# Design review: an antibody Fv against a DUF433 domain-containing protein

Target, a DUF433 domain-containing protein: MNNITIDPTIRFGKPTIKGTRITVEEVIGALAGGMDFAEITKEYGLTKNQILFAVKYVAGWMQGEVTQKYEMLARC

Starting Fv, numbered sequentially along each chain: VH: EVQLVQSGGDLVQPGGSLRLSCAVSGFTFSSYDMTWVRQAPGRGLEWVSLIDTDGATAYADSVKGRFTISRDNSKNTLYLQMNSLRVEDTAVYYCARLAPLSGRGLALDYWGQGTLVTVSS VL: DIQMTQSPSALSASVGDRVTITCQASQDIYGMLNWYQQKPGKAPKLLIYDASNLETGVPSRFSGGGSGTDFTFTISSLQPEDIATYYCHQTETDRSTFGQGTKVELK

In silico complex, binder last:
């Protein structure tokens, strides 16, 4: 299920929510800046699930990085 | 009171150069992507170039390598440097602002008044 | 690049008529389709963004619809001030593209 688009012709290849030009970075930045889901929905026209797709995408990157780190430490 | 005020249009010979300017006011310039659109006499609208808030650029194939879009956020001014001009570049050039990221409504909501560039020997 | 095919290229209609213009994209652009009005000697004016959203201050006789590749623009009751050329515009990609335009004239 492709919920995030990475396409060099869309936002210069930044990860975007599929069917929009809204970047994952913009959603995370809005949350970090203090906007709640309702405010992001109103401002960006995103559903709750679309906001969660951006969060899940970033969480997947963090989990991959943590797993790789633990694998390296375990080998030592 | 959003305003986009254009300047720099002229009559030039083929192979010449020209720089178009678009001075903006009434909004935070650094927060918006900016676009150039042209219209040859009696013809439709043609997208020319885009510059985003990070300075990334895209160009129509017809102008790539000859035109350079740039922005100076400290002067609230968008530029189009046009080199190696051709007769087919003759057009009214418009600068335009992309609408705020409100939902998926990315559109050119404010346009400059247009500036005529004529390329003729 | 995404090609936008606009139909018809020109039409004549009477005051009060319903006018419909279509725009077809060469690939899926979801709802990333805008409509502009341009009168002679003037810059284009945004009427509809994101396929169906009416820009502030635009009369309710204007409407838009569609998604994916097939889009429509409608003037429910043509007025004399609506005589203009209308353009569709996709913004799905950074290299955005316009339709060729539809000239609307009085009969």
């Amino acid at each position: 299920m492709n919920n995030i688009t990475i396409d060099p012709t869309i936002r210069f290849g930044k990860p975007t929510i599929k069917g929009t030009r809204i970047t994952v970075e913009e959603v995370i930045g809005a949350l970090a800046g203090g906007m709640d889901f309702a405010e992001i929905t109103k401002e960006y026209g995103l559903t709750k699930n679309q906001i969660l797709f951006a969060v899940k995408y970033v969480a997947g990157w963090m989990q991959g990085e943590v797993t790789q780190k633990y694998e390296m430490l375990a080998r030592c | 009171e959003v305003q986009l005020v254009q300047s720099g249009g002229d009559l030039v010979q083929p192979g010449g150069s020209l720089r178009l300017s678009c001075a903006v006011s009434g909004f935070t310039f650094s927060s918006y992507d900016m676009t150039w659109v042209r219209q040859a006499p009696g013809r439709g609208l043609e997208w020319v170039s885009l510059i985003d808030t990070d300075g990334a650029t895209a160009y129509a194939d017809s102008v790539k390598g000859r035109f350079t879009i740039s922005r100076d956020n400290s002067k609230n001014t968008l530029y189009l440097q046009m080199n190696s001009l051709r007769v087919e570049d003759t057009a009214v050039y418009y600068c335009a602002r992309l609408a705020p990221l409100s939902g998926r409504g990315l559109a050119l909501d404010y346009w400059g008044q247009g500036t005529l560039v004529t390329v003729s020997s | 690049d995404i090609q936008m095919t606009q139909s018809p290229s020109a039409l004549s209609a009477s005051v009060g008529d319903r006018v419909t213009i279509t725009c077809q994209a060469s690939q899926d652009i979801y709802g990333m389709l805008n409509w502009y009005q341009q009168k002679p000697g003037k810059a284009p004016k945004l009427l509809i963004y994101d396929a169906s959203n009416l820009e502030t201050g635009v009369p309710s006789r204007f409407s838009g619809g569609g998604s994916g590749t097939d889009f429509t623009f409608t003037i429910s009751s043509l007025q004399p001030e609506d005589i203009a050329t209308y353009y569709c515009h996709q913004t799905e990609t950074d290299r955005s593209t316009f339709g060729q335009g539809t000239k609307v004239e009085l009969k």

All structures and binding effects described here are computed predictions rather than measurements.

## Mutant 1

The mutations are heavy-chain A to G at position 56 and R to A at 104, plus light-chain E to N at 92. A56 rests on target F12, R104 grazes T20 and Y44, and E92's backbone hydrogen-bonds to R21.

The mutant ranks level with the starting design, which remains the reference. G56 barely reaches F12, A104 meets T20, and N92 keeps the bond, so small effects may cancel.

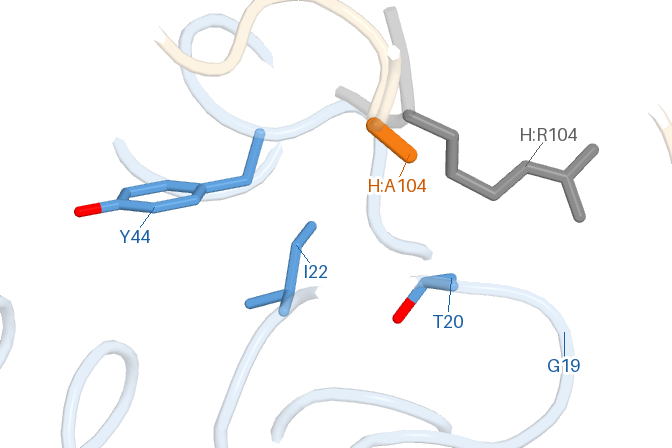
Heavy-chain R to A at position 104 (old side chain gray, new orange), with target G19, T20, I22 and Y44 in blue. These views use one predicted model apiece and draw its polar contacts as dashes; the text goes by what most predictions agree on, which may be fewer bonds.

## Mutant 2

Heavy-chain R to T at position 104 joins light-chain M to S at 32 and D to Y at 94. R104 skims the target, while M32 contacts T20 and R21. D94 hydrogen-bonds to the target's T9–F12 loop backbone and salt-bridges R21.

The set is predicted to impair binding. No reliable pose emerges, but losing D94's carboxylate is a plausible cause.

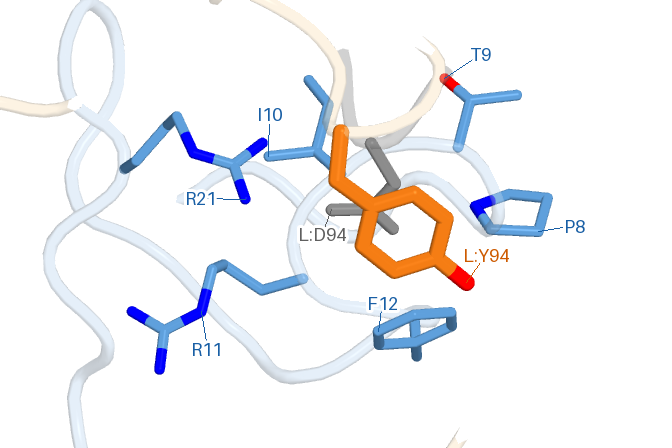
Light-chain D to Y at position 94, overlaid on the reference pose beside target P8–F12 and R21.

## Mutant 3

The light chain takes T to W at position 91, E to D at 92 and T to Y at 93. The first two hydrogen-bond to target R21 through their backbones; T93 brushes T9 and R21.

This mutant ranks worse. Its placement is uncertain, though two added rings may crowd the loop carrying D94.

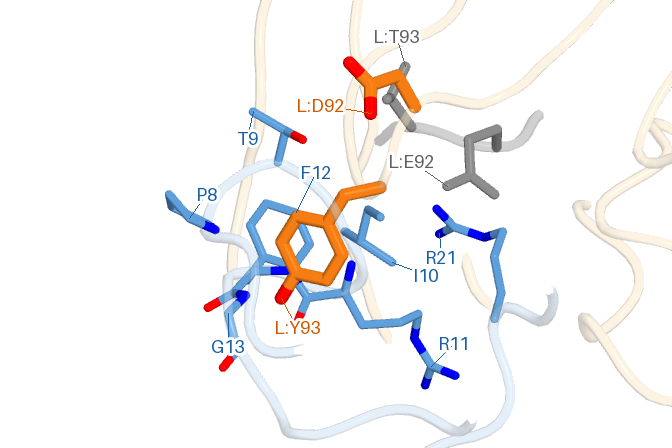
Light-chain T to Y at position 93 and E to D at 92, overlaid on the reference pose near target T9, I10 and R21.

## Mutant 4

Heavy-chain G to V at position 103 accompanies light-chain T to N at 91. The original backbones hydrogen-bond to target E43 and R21, respectively.

The ranking hardly moves, and the reference stays. Both bonds disappear, perhaps offset by valine's new packing against target Y44.

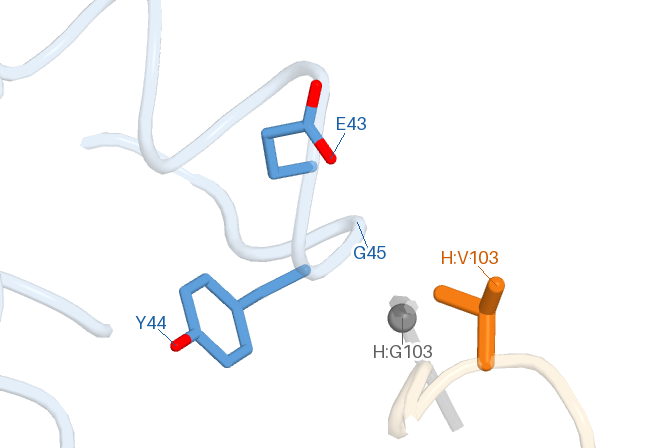
Heavy-chain G to V at position 103, beside target E43–G45.

## Mutant 5

This mutant combines heavy-chain L to N at position 101 with light-chain Y to N at 30 and D to G at 94. L101 contacts target I22, E26 and Y44, Y30 covers G19, and D94 links the T9–F12 loop to R21.

It ranks worse and yields no dependable pose. Stripping away both packing surface and a salt bridge probably contributes.

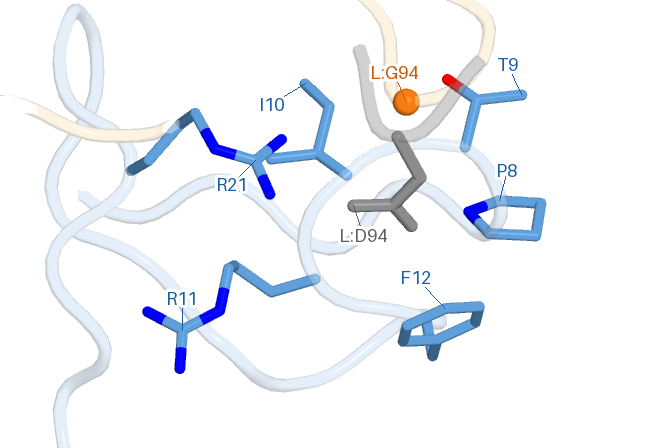
Light-chain D to G at position 94, superimposed on the reference pose with target P8–F12 and R21.

## Mutant 6

The heavy chain takes D to E at position 54 and A to D at 107. D54, in CDR-H2, salt-bridges target K14; A107, in CDR-H3, makes no lasting target contact.

The pair is predicted to improve binding greatly, and this mutant becomes the reference. E54 keeps the bridge and D107 has no stable contact. Light-chain E92 gains packing on target I10, while T91 loses its bond to R21. Glutamate's reach or a reshaped CDR-H3 might help, but the contacts do not explain so large a gain.

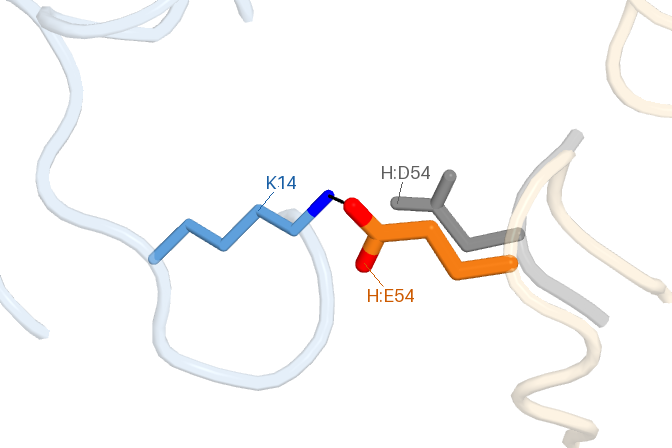
Heavy-chain D to E at position 54, with target K14.

## Mutant 7

Heavy-chain D to E at position 52 and R to K at 104 accompany light-chain D to E at 94. D52 touches target F12, R104 now contacts T20 and hydrogen-bonds to R21's backbone, and D94 holds the T9–F12 loop and R21.

The result ranks far worse. E52 stays on F12, but K104 only grazes the target and heavy-chain E54 loses its K14 bridge. E94 still pairs with R21 but loses I10 packing and the F12 hydrogen bond, suggesting that geometry matters alongside charge.

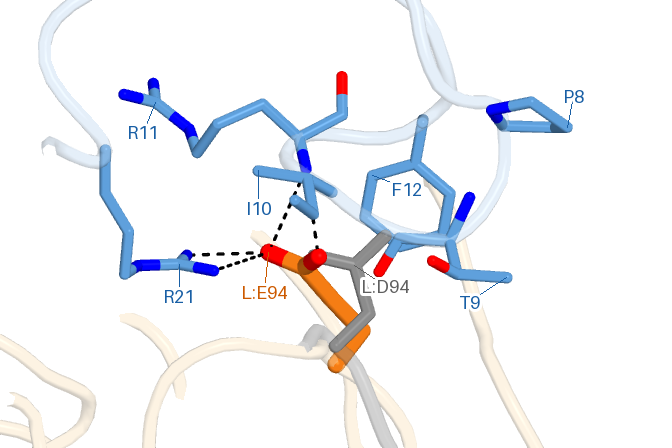
Light-chain D to E at position 94, beside target P8–F12 and R21.

## Mutant 8

The mutations are heavy-chain D to N at position 52, against target F12, and light-chain E to L at 92, against I10 and R21.

Ranking better, this mutant becomes the reference. Both positions keep their contacts. Light-chain M32 trades target G19 for R21 and T93 settles against T9, while heavy-chain R104 loses its backbone bond. Uncharged side chains plausibly suit the nonpolar F12 and I10 better than carboxylates do.

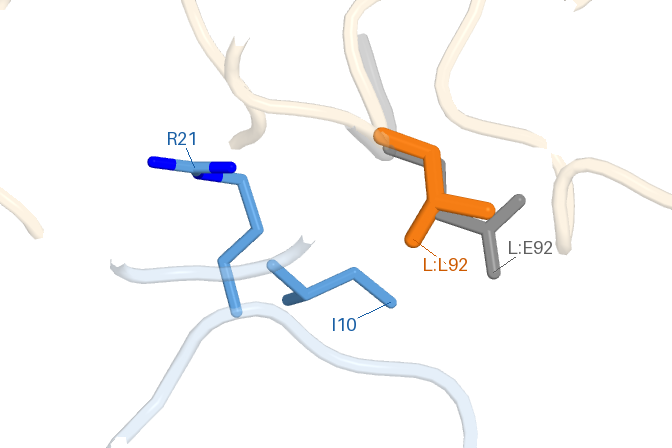
Light-chain E to L at position 92, with target I10 and R21.

## Mutant 9

The heavy chain takes L to G at position 50 and G to L at 103. L50 lies against target F12, and G103 now just brushes I22.

Together they are predicted to impair binding. L103 reaches target Y44, but G50 leaves F12. Uncovering that ring is the likelier cost.

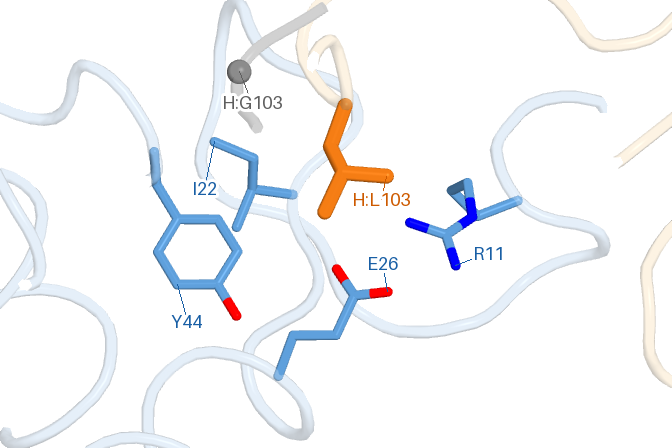
Heavy-chain G to L at position 103, near target I22, E26 and Y44.

## Mutant 10

Heavy-chain N to D at position 52 and R to K at 104 join light-chain M to F at 32. N52 contacts target F12, R104 grazes R21, and M32 lies across T20 and R21.

The mutant ranks worse, although its contacts change little. Restored charge beside F12 or a rigid ring replacing flexible methionine could be responsible.

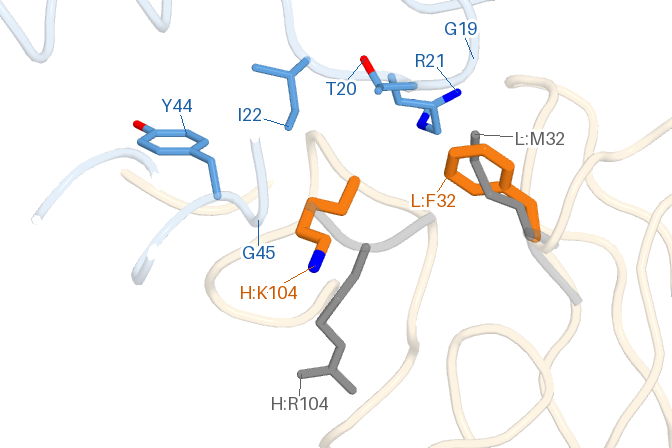
Light-chain M to F at position 32 and heavy-chain R to K at 104, near target T20, R21 and Y44.

## Mutant 11

Heavy-chain N to M at position 52 is paired with light-chain D to L at 94. Both original residues touch target F12, and D94 also bonds to the loop backbone and R21.

The pair is predicted to impair binding severely, and the pose is unresolved. Leucine approximates aspartate's shape without its polar bonds, making position 94 the main suspect.

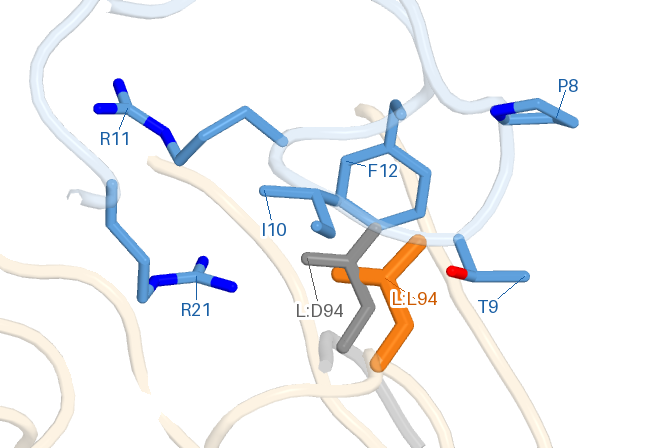
Light-chain D to L at position 94, overlaid on the reference pose with target P8–F12 and R21.

## Mutant 12

The heavy-chain mutations are L to Y at position 50, E to K at 54 and A to R at 58. L50 and A58 contact target F12; E54 bridges to K14 but sits near E25.

Predicted binding is about unchanged, so the reference stands. Y50 and R58 retain F12 packing, which light-chain D94 loses. R58's new hydrogen bond to target P8's backbone may offset repulsion between K54 and target K14.

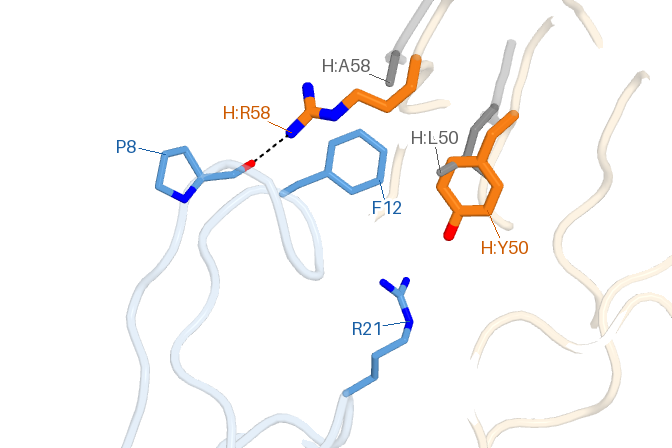
Heavy-chain A to R at position 58 and L to Y at 50, with target P8, F12 and R21.

## Mutant 13

Heavy-chain L to I at position 101 and L to Q at 106 accompany light-chain T to Y at 91. L101 now only skims target Y44, L106 rests on R21, and T91 grazes R21.

The combination is predicted to improve binding and becomes the reference. I101 packs against target R21, I22 and Y44, Q106 hydrogen-bonds to R21, and Y91 lies against it. Heavy-chain G103 regains its E43 bond, while light-chain D94 loses T9 packing. Enclosing R21 more fully probably helps, though no single mutation can be credited.

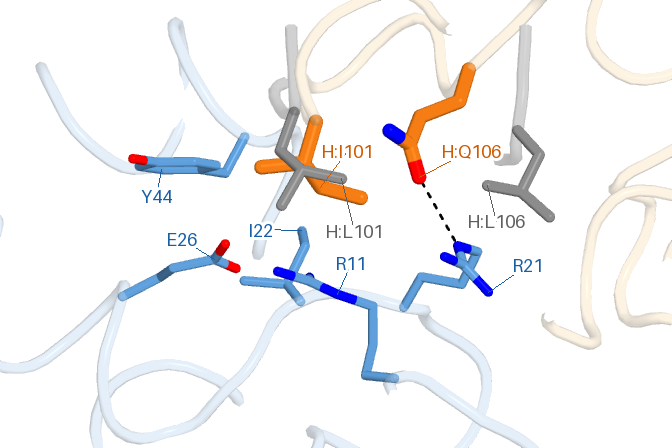
Heavy-chain L to I at position 101 and L to Q at 106, near target R21, I22 and Y44.

## Mutant 14

This mutant has heavy-chain A to R at position 56, against target F12, and light-chain M to F at 32, against T20 and R21.

It ranks worse. The contacts do not explain why: those above persist, F32 adds target G19, and light-chain Y91 gains a backbone bond to R21. Mutant 10 also carries F32, which implicates the ring without isolating it.

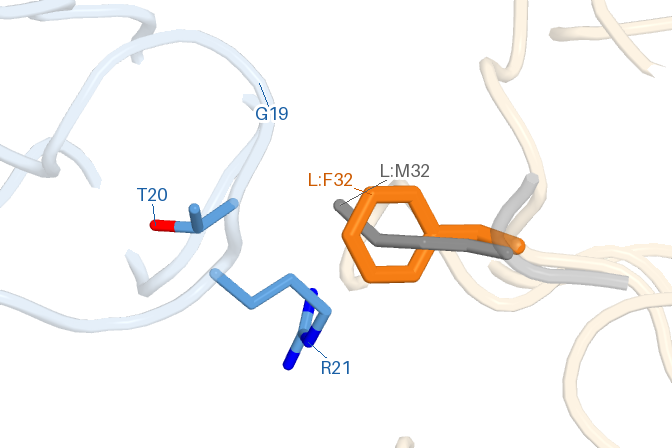
Light-chain M to F at position 32, beside target G19–R21.

## Mutant 15

The heavy chain takes A to L at position 56 and G to H at 103. A56 touches target F12, and G103 bonds backbone to backbone with E43.

The ranking is similar, and neither mutation is kept. Both contacts survive, and H103 adds a hydrogen bond to target K42's backbone. These sites appear to have spare room.

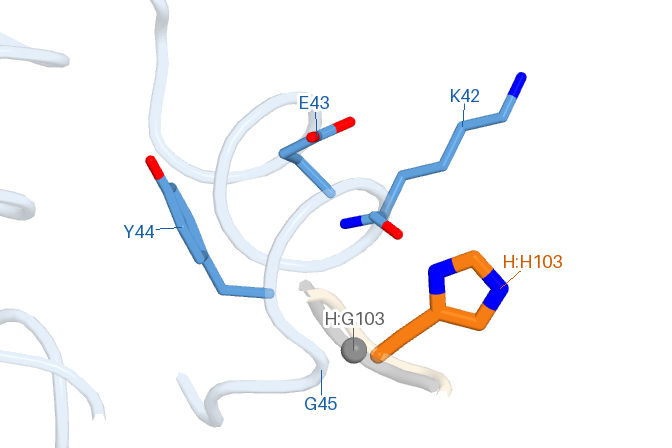
Heavy-chain G to H at position 103, with target K42–G45.

## Mutant 16

Heavy-chain G to D at position 103 joins light-chain Y to G at 30. G103 bonds to target E43, and Y30 covers G19.

The pair is predicted to impair binding. D103 keeps the bond and adds target Y44, while G30 loses contact. Either the missing ring or added negative charge near E43 could account for the decline.

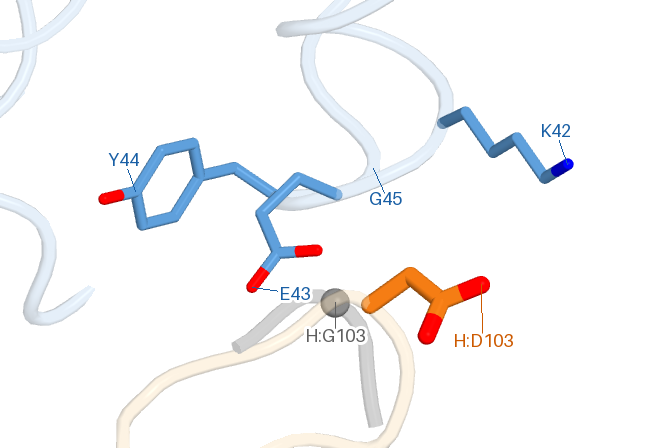
Heavy-chain G to D at position 103, with target K42–G45.

## Mutant 17

Two heavy-chain residues touching target F12 change: N to V at position 52 and A to F at 56.

The mutant ranks alongside the reference and is not adopted. Both replacements meet F12, while heavy-chain I101 loses target I22. Extra hydrophobic bulk here seems to add little.

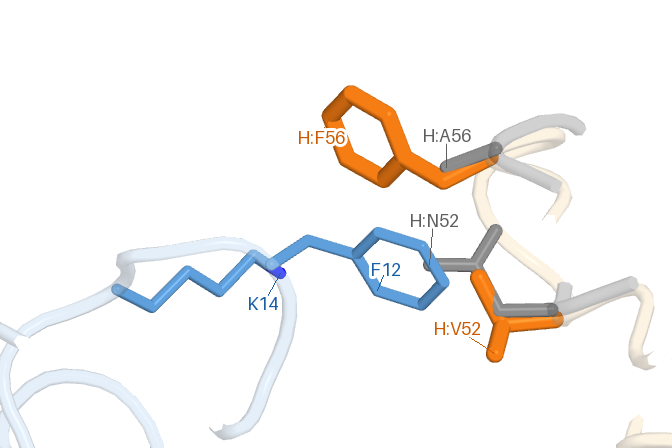
Heavy-chain A to F at position 56 and N to V at 52, near target F12 and K14.

## Mutant 18

The heavy-chain mutations are A to R at position 56, P to R at 100 and I to N at 101. A56 contacts target F12, P100 has no stable contact, and I101 meets R21, I22 and Y44.

This mutant ranks far worse. R56 stays on F12 and R100 salt-bridges target E43, but N101 loses the packing and heavy-chain G103 its E43 bond. Lost hydrophobic contact, perhaps with lost proline rigidity, likely outweighs the new bridge.

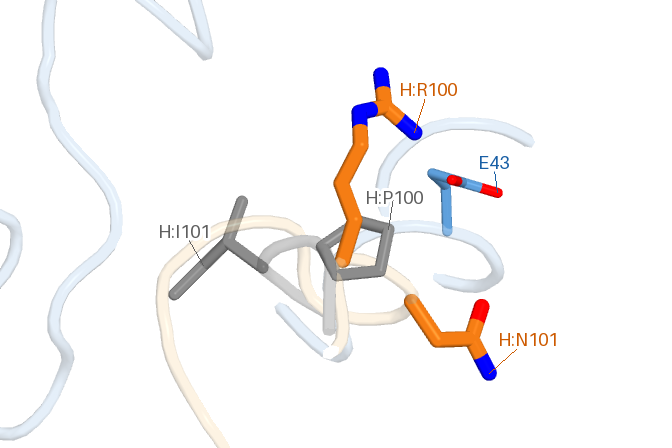
Heavy-chain I to N at position 101 and P to R at 100 near target E43, with the reference overlaid on the new pose.

## What the predictions favor

Mutant 13, which also carries the mutations of mutants 6 and 8, is the best design and ranks far better than the start: VH: EVQLVQSGGDLVQPGGSLRLSCAVSGFTFSSYDMTWVRQAPGRGLEWVSLINTEGATAYADSVKGRFTISRDNSKNTLYLQMNSLRVEDTAVYYCARLAPISGRGQDLDYWGQGTLVTVSS VL: DIQMTQSPSALSASVGDRVTITCQASQDIYGMLNWYQQKPGKAPKLLIYDASNLETGVPSRFSGGGSGTDFTFTISSLQPEDIATYYCHQYLTDRSTFGQGTKVELK

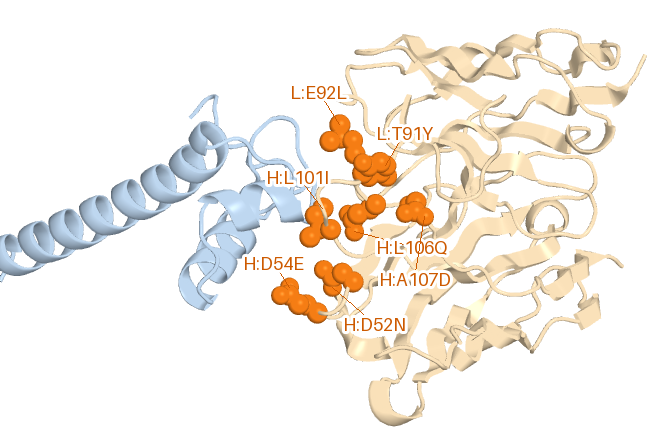
The final complex, with the target pale blue, the binder pale orange and side chains differing from the start as orange spheres.

The predictions favor an interface built around target R21 and F12, though every mutant combines mutations, so individual roles are inferred. Light-chain position 94 appears to need aspartate, which ties R21 to the T9–F12 loop; every mutant replacing it ranks worse, even with glutamate. Around R21, the favored set is light-chain M32 and Y91 for packing, with hydrogen-bonding Q106 and hydrophobic I101 on the heavy chain.

The predictions also favor heavy-chain L50 and an uncharged residue at 52 against target F12, with light-chain L92 against I10 and Y30 over G19. Heavy-chain E54 and D107 are favored together, although the K14 salt bridge may be replaceable.

Uncharged bulk at heavy-chain 56 and 103 can be tolerated but brings no predicted gain. The rankings argue against glycine at heavy-chain 50 or light-chain 30, phenylalanine at light-chain 32, arginine at heavy-chain 56 and asparagine at heavy-chain 101.